Designing a nanobody against an ArsR-type helix-turn-helix protein

The target is an HTH arsR-type domain-containing protein from Methanocorpusculaceae.

Target sequence: MTEQIFKALGDATRLRIVALLMQRELCVCEVMDCLDLSQPNASRHLTILKNAGVLSGRKQAQWAYYKISETFPEELYQYLSKTAPEIPGYAAAIERLHNSTAAEKCGCTHEEKKS

Starting nanobody, numbered sequentially along the chain: EVQLVESGGGLVQAGGSLRLSCAASGFTIKSNKITWYRQAPGKEREWVAAIQRFGIAFYADSVKGRFTISRDNSKNTVYLQMNSLKPEDTAVYYCNVVLSREDAPRPRYWGQGTQVTVSS

Co-folded model of the target and the binder:
Amino acid sequence: MTEQIFKALGDATRLRIVALLMQRELCVCEVMDCLDLSQPNASRHLTILKNAGVLSGRKQAQWAYYKISETFPEELYQYLSKTAPEIPGYAAAIERLHNSTAAEKCGCTHEEKKS
Amino acid sequence: EVQLVESGGGLVQAGGSLRLSCAASGFTIKSNKITWYRQAPGKEREWVAAIQRFGIAFYADSVKGRFTISRDNSKNTVYLQMNSLKPEDTAVYYCNVVLSREDAPRPRYWGQGTQVTVSS
Repeated sequence: MTEQIFKALGDATRLRIVALLMQRELCVCEVMDCLDLSQPNASRHLTILKNAGVLSGRKQAQWAYYKISETFPEELYQYLSKTAPEIPGYAAAIERLHNSTAAEKCGCTHEEKKS
Repeated sequence: EVQLVESGGGLVQAGGSLRLSCAASGFTIKSNKITWYRQAPGKEREWVAAIQRFGIAFYADSVKGRFTISRDNSKNTVYLQMNSLKPEDTAVYYCNVVLSREDAPRPRYWGQGTQVTVSS
């Protein structure tokens, strides 16, 4: 429902989480590392976003993964992608995502050998 | 099988240009974020540029304004146009993807790399 989406996006931390997930699917470990969030805090925000239909989530073994929902309105996605660079902390979060080893340390991502 | 193959590296004078290619097979670049990294001798690998699934580009501060990342979905290939090259851009350049899988953990794939050498 449109109201639920706007309520979920009406929070600075959740806007940063959404902007980060526009990069790709992330596990909770990656979100925690990139935004310097505790596990309970990251999980609470991710759950709010999932329940509002902004994110979809999946569990595999001990890991939870999140991505922007396929039902998230495309027009709103495009708007957020254009405005995300203006969000405080966005550039630092993107830098941390690209340099992070958190996913490998927690085991939600593994390196494949070069063939 | 999933593969990433970089090409287009070489020796160039400072101020020159090179265009790198990252040809992908075993997955569709249209649905995935592709990231370029580089590693100079004795240094840690660092990110350079990325293009996410909707074509939005991101750049590290050290290359912003000089490098341009792009893609051609019909060739399943990502490009890195490198202009105004400096000796400090000398490195092996790698492309990278993290694929989503139903049976986590997710695989991260690297190419073999292509050498870029910028002479002063």

Every structure and every effect on binding described here comes from computer prediction, with nothing measured in the lab.

1. What happens with F54R, in the nanobody's CDR2? Prediction: affinity decreases sharply. In the starting design, F54 rests against Y77 on one of the target's helices, a natural pairing of aromatic rings. With arginine there, the complex has no reliable pose, so the drop cannot be traced to specific contacts. The starting design remains the template, the best design so far and the base for the next swap.

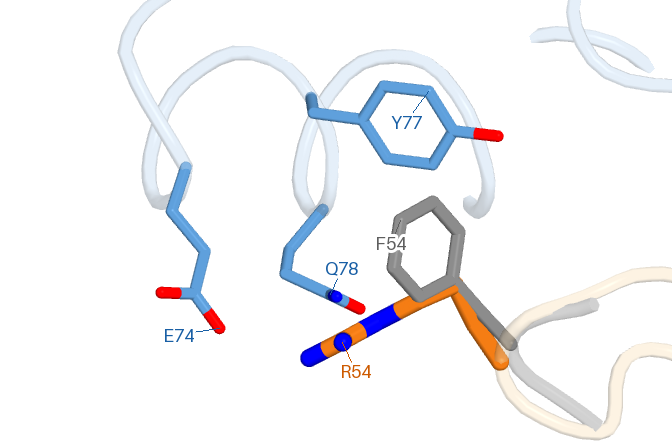
F54R overlaid on the template's pose near the target's E74, Y77 and Q78, with the old side chain gray, the new one orange and target residues blue. Dashes in these pictures mark polar contacts in a single prediction; some don't hold up in repeat predictions, and the text doesn't count them.

2. How does R108K, in CDR3, fare? Prediction: it ranks far lower. R108 forms a salt bridge with the target's E104, lies against E111 and makes backbone hydrogen bonds with H110 and E112, though it also sits near the like-charged R24. Lysine keeps the positive charge, yet the variant cannot be placed with confidence, leaving the cause unclear. The template is unchanged.

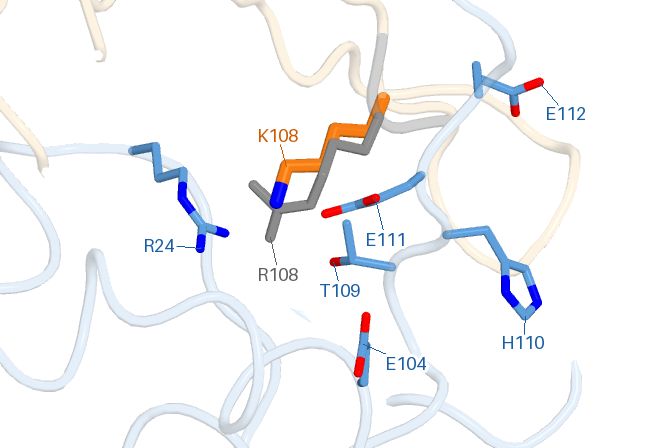
R108K with the target's R24, E104, T109, H110, E111 and E112.

3. What does R106L do in the same loop? Prediction: affinity increases. R106 has a salt bridge to the target's E30 and hydrogen bonds to T109 and the E25 backbone, but it brings a positive charge close to R24. Leucine gives up those polar contacts and packs against E25 and Y65, keeping the backbone bonds to C108 and H110. In CDR2, Q52 gains a hydrogen bond to the target's Q23, and R53 settles against Y77. Relief from charge repulsion may outweigh the lost bonds. R106L joins the template.

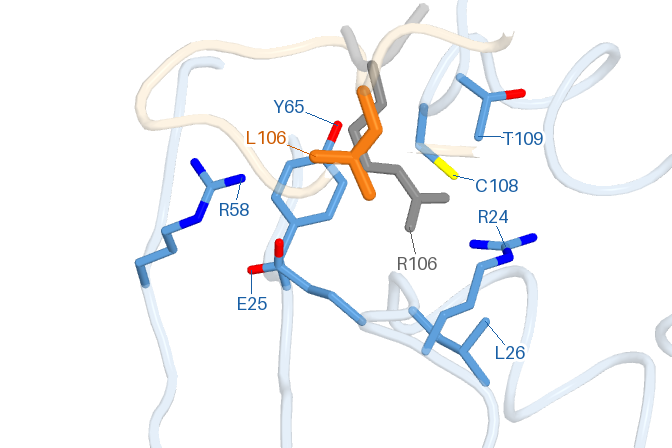
R106L among the target's R24, E25, L26, R58, Y65, C108 and T109.

4. What about Y109E, at the end of CDR3? Prediction: it comes out far behind. Y109 lies against the target's E112. Glutamate replaces a broad ring with a negative charge beside another acid, a plausible source of trouble, although the modelled pose is too uncertain to confirm it. The template keeps Y109.

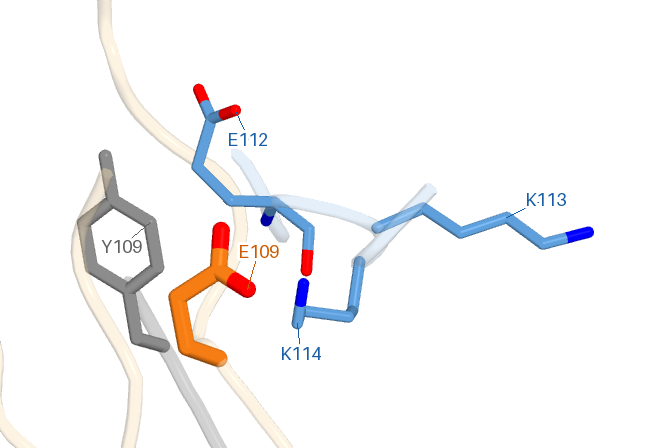
Y109E overlaid on the template's pose, with the target's E112, K113 and K114.

5. How does F54R do on a template that carries L106? Prediction: it ranks higher. Arginine packs against the target's Y77, as phenylalanine did, and adds a salt bridge to E74. Its long chain and charged tip suit an aromatic ring with an acid nearby. The Q52 and R53 contacts gained in trial 3 disappear. Since the same swap fell far behind in trial 1, its value evidently depends on the rest of the binder, and perhaps L106 steadies the complex enough to accommodate it. F54R is carried forward.

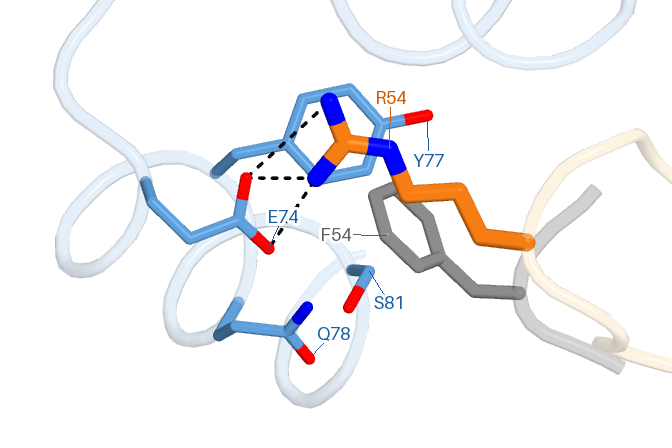
F54R beside the target's E74, Y77, Q78 and S81.

6. What comes of S100R+A104P+Y109S, all in CDR3? Prediction: affinity is much lower. In the template, S100 hydrogen-bonds to the target's E25, A104 packs against Q60 and Y65, and Y109 against E112. The swaps add bulk, constrain the backbone and remove a ring, respectively. No dependable pose emerges, and the loss cannot be assigned to any one of them. None is kept.

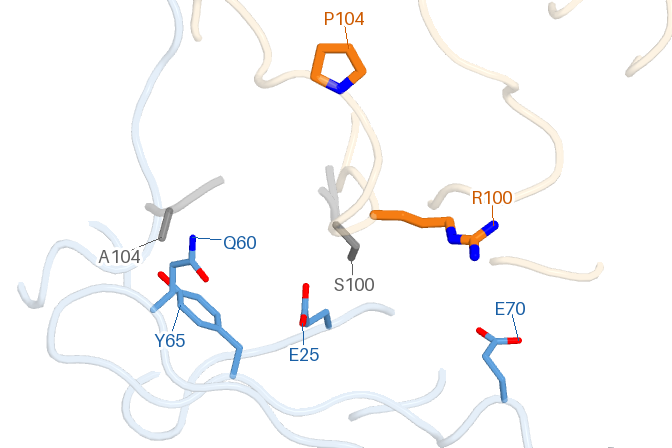
S100R and A104P overlaid on the template's pose, with the target's E25, Q60, Y65 and E70.

7. What does reversing a CDR3 charge with R101E do? Prediction: affinity decreases. R101 uses its backbone to hydrogen-bond to R58, on a target strand. E101 only grazes R58, and the neighboring binder residue E102 loses its own backbone bond to it, while L106 picks up packing against the target's T109. A third consecutive acid, alongside the binder's E102 and D103, may shift the loop. R101 stays.

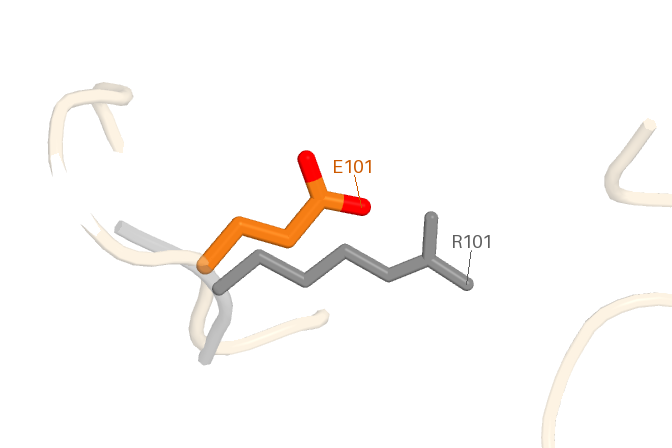
R101E, with no target residue near enough to be drawn.

8. How does K33L+R108K, spanning CDR1 and CDR3, compare? Prediction: the pair comes out ahead. K33 hydrogen-bonds to the target's Q23 and H98, whereas L33 packs against Q23 and R24. K108 keeps the backbone bonds to H110 and E112 and the packing on E111, dropping both the salt bridge that R108 now makes with E111 and its closeness to R24. The binder's W47 loses a hydrogen bond to the target's E95, and its D61 comes near that same acid. Less positive charge around R24 could explain the gain, but neither swap can be credited alone, especially as R108K ranked far lower in trial 2. Both enter the template.

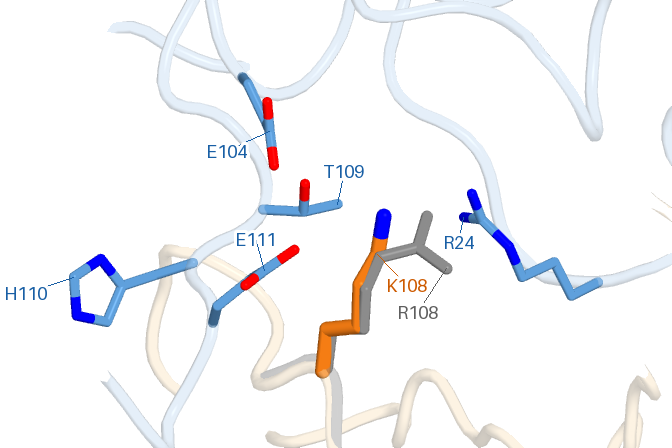
R108K with the target's R24, E104, T109, H110 and E111.

9. What is the effect of A104R, in the middle of CDR3? Prediction: affinity is about the same. The small alanine tucks against the target's Q60, W63 and Y65, while arginine only brushes R58 and Q60. The binder's D103 gains a backbone hydrogen bond to Q60 and L106 packs against the target's T109, which may offset the loss. The template stays as it is.

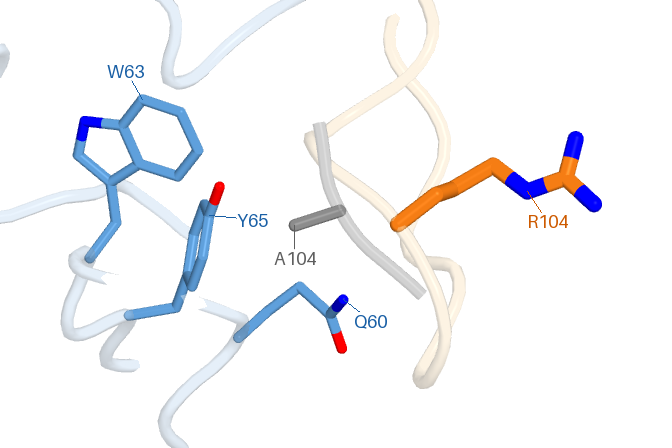
A104R near the target's Q60, W63 and Y65.

10. What happens when A50S adds a hydroxyl in CDR2? Prediction: the ranking hardly moves. A50 has little contact with the target's H98, and serine reaches it with a hydrogen bond. Such a bond replaces ones both partners could make with water, so its net value may be small. The swap is not adopted.

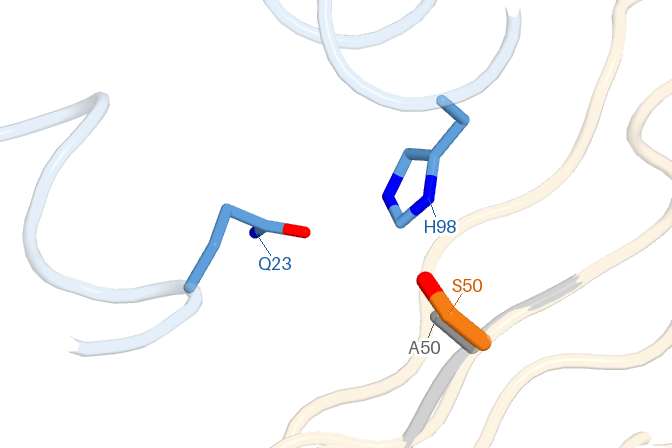
A50S with the target's Q23 and H98.

11. And T35N, in CDR1? Prediction: it ranks lower. Threonine only skims the target's H98, while asparagine hydrogen-bonds to it. In CDR3, however, A104 loses its packing against the target's Q60 and Y65, even as L106 gains contact with T109. Making room for the new bond may disturb the fit elsewhere. The template retains T35.

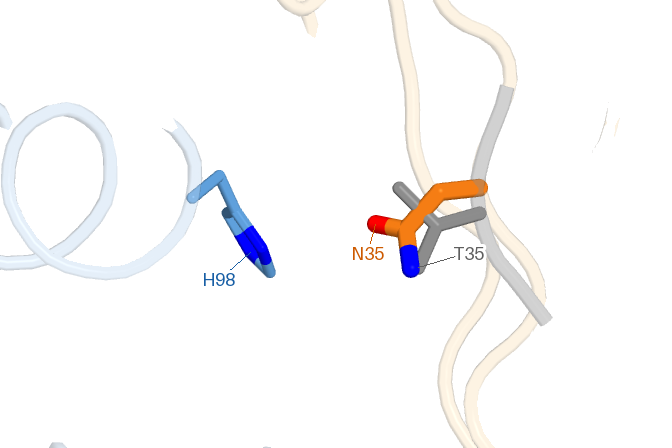
T35N beside the target's H98.

12. Where does S31D+A104R+P107R, in CDR1 and CDR3, land? Prediction: affinity is higher. Position 31 has no lasting target contact before or after. R104 trades alanine's packing for a backbone hydrogen bond to the target's R58. R107 lies against the target's E112, as proline did, and adds a salt bridge to it. The binder's P105 shifts from the target's C108 and T109 toward Q60, L106 packs against T109, and Q52 bonds to the M22 backbone. The binder's D61 also moves clear of the target's E95. Because A104R alone was neutral, the new salt bridge is an appealing explanation, but no trial isolates it. All three swaps are carried forward.

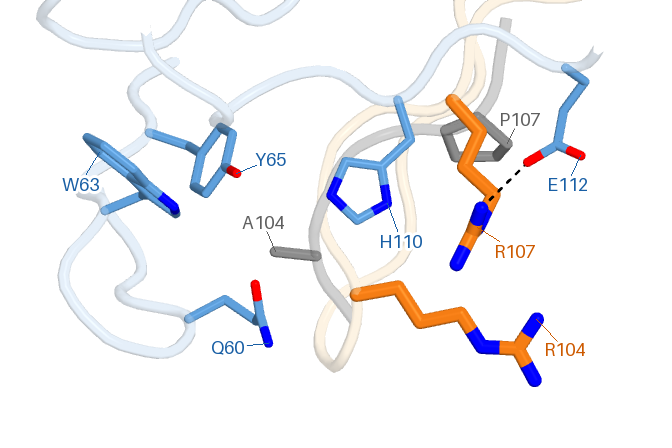
A104R and P107R with the target's Q60, W63, Y65, H110 and E112.

13. What does L33T+F58N do in CDR1 and CDR2? Prediction: it comes out level with the template. L33 and F58 both pack against the target's Q23, with L33 also touching R24. T33 instead hydrogen-bonds to the Q23 backbone, and N58 bonds to Q23 and Y90 while packing against I94. The binder's Q52 exchanges its hydrogen bonds to the target's M22 and Y77 for packing on Q23, and D61 again approaches the target's E95. Gains and losses seem to cancel, and neither swap is kept.

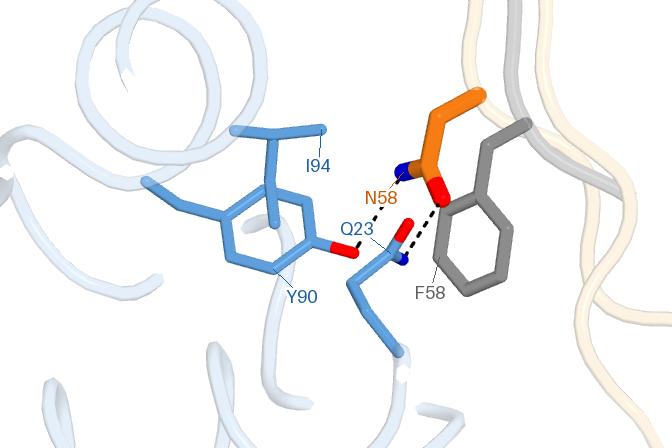
F58N with the target's Q23, Y90 and I94.

14. How does R101Y fare in CDR3? Prediction: affinity is essentially unchanged. Tyrosine preserves the backbone hydrogen bond to the target's R58, although the binder's S100 loses its packing against E25. Together with trial 7, this suggests that position 101 needs no positive charge but tolerates an acid poorly. R101 remains in the template.

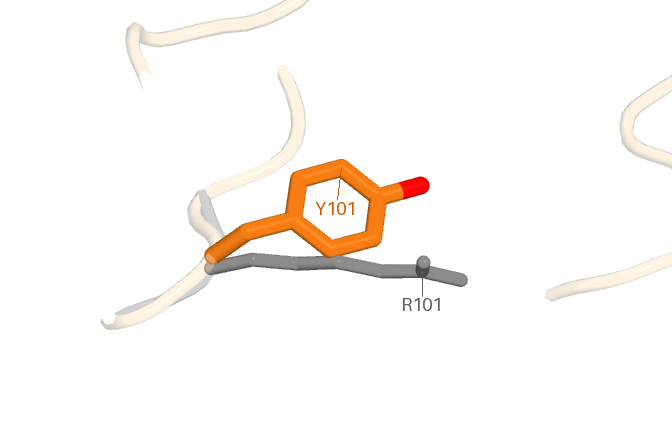
R101Y, with no target residue within drawing range.

15. What follows from shortening a CDR2 side chain with Q52N? Prediction: affinity increases. Glutamine and asparagine both hydrogen-bond to the target's M22 backbone and to Y77, so the contacts do not explain the gain. Possibly the shorter side chain gives up less flexibility to make the same bonds. Q52N becomes part of the template.

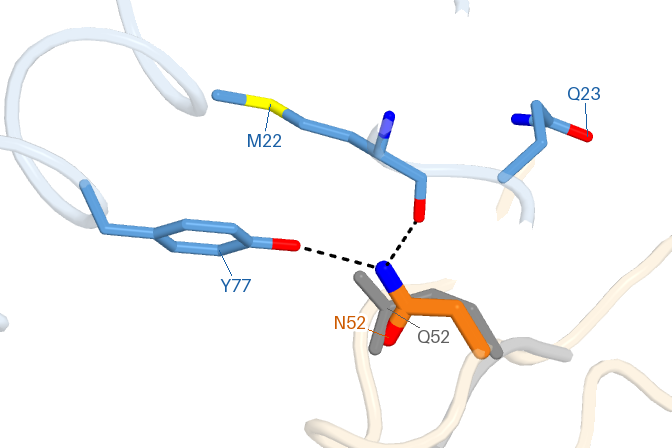
Q52N with the target's M22, Q23 and Y77.

16. What is the result of L33F+L106R, in CDR1 and CDR3? Prediction: the pair comes out behind. F33 keeps leucine's packing against the target's Q23 and R24 and extends it to H98. R106 restores the salt bridge to E30 and the hydrogen bonds to T109 and the E25 backbone, but again sits near R24. Its backbone bond to the target's C108 is lost, as is the one from the binder's R104 to the target's R58. Trial 3 makes the arginine the likelier cause, though F33 is never tested alone. Neither swap is kept.

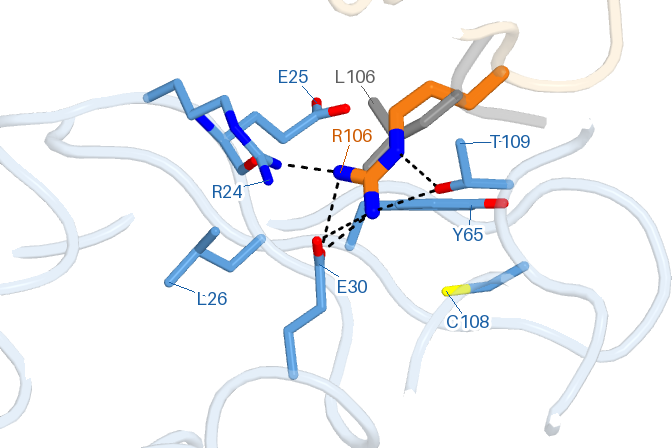
L106R among the target's R24, E25, L26, E30, Y65, C108 and T109.

The best design overall is the template from trial 15, carrying S31D+K33L+Q52N+F54R+A104R+R106L+P107R+R108K. Its predicted affinity is far higher than the starting design's, and its interface is modelled with confidence.

Final sequence: EVQLVESGGGLVQAGGSLRLSCAASGFTIKDNLITWYRQAPGKEREWVAAINRRGIAFYADSVKGRFTISRDNSKNTVYLQMNSLKPEDTAVYYCNVVLSREDRPLRKYWGQGTQVTVSS

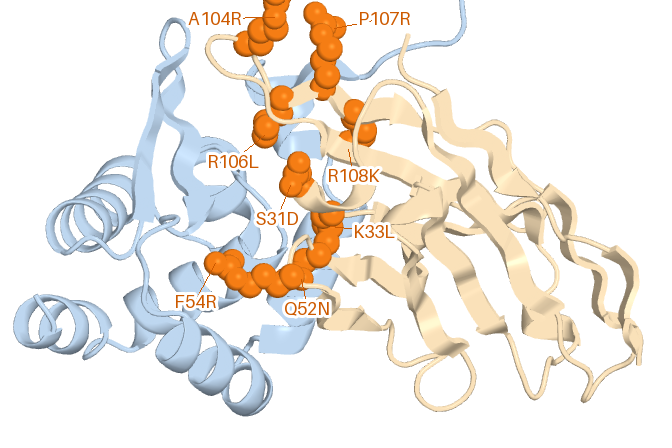
The whole final complex, with the target pale blue, the binder pale orange and side chains that differ from the start shown as orange spheres.

So what does this target want from a binder? The predictions favor a CDR3 that pairs backbone to backbone with the target's C108, H110 and E112, using positions 106 and 108. Leucine is preferred at 106, against the target's Y65 and T109. In the final model, positive side chains at 107 and 108 meet the target's E112 and E104, though both arrive with other swaps, and tyrosine at 109 covers E112. At the loop's other end, S100 bonds to the target's E25, and the backbones of 101 and 104 hold its R58.

In CDR2, the predictions favor a short amide at 52, bridging the target's M22 and Y77, and arginine at 54, reaching E74, once L106 is in place. The binder's L33, F58 and V98 pack around the target's Q23 and R24, although a polar pair at 33 and 58 does about as well. Framework residues Y37 and W47 meet the target's H98, and W110 meets E111, but none of the three is varied.

The predictions argue against glutamate at binder positions 101 and 109, asparagine at 35, and arginine at 106, close to the target's R24. Extra hydrogen bonds to the target's H98 bring no predicted gain. A swap that ranks poorly on one template can still be worth retrying on another.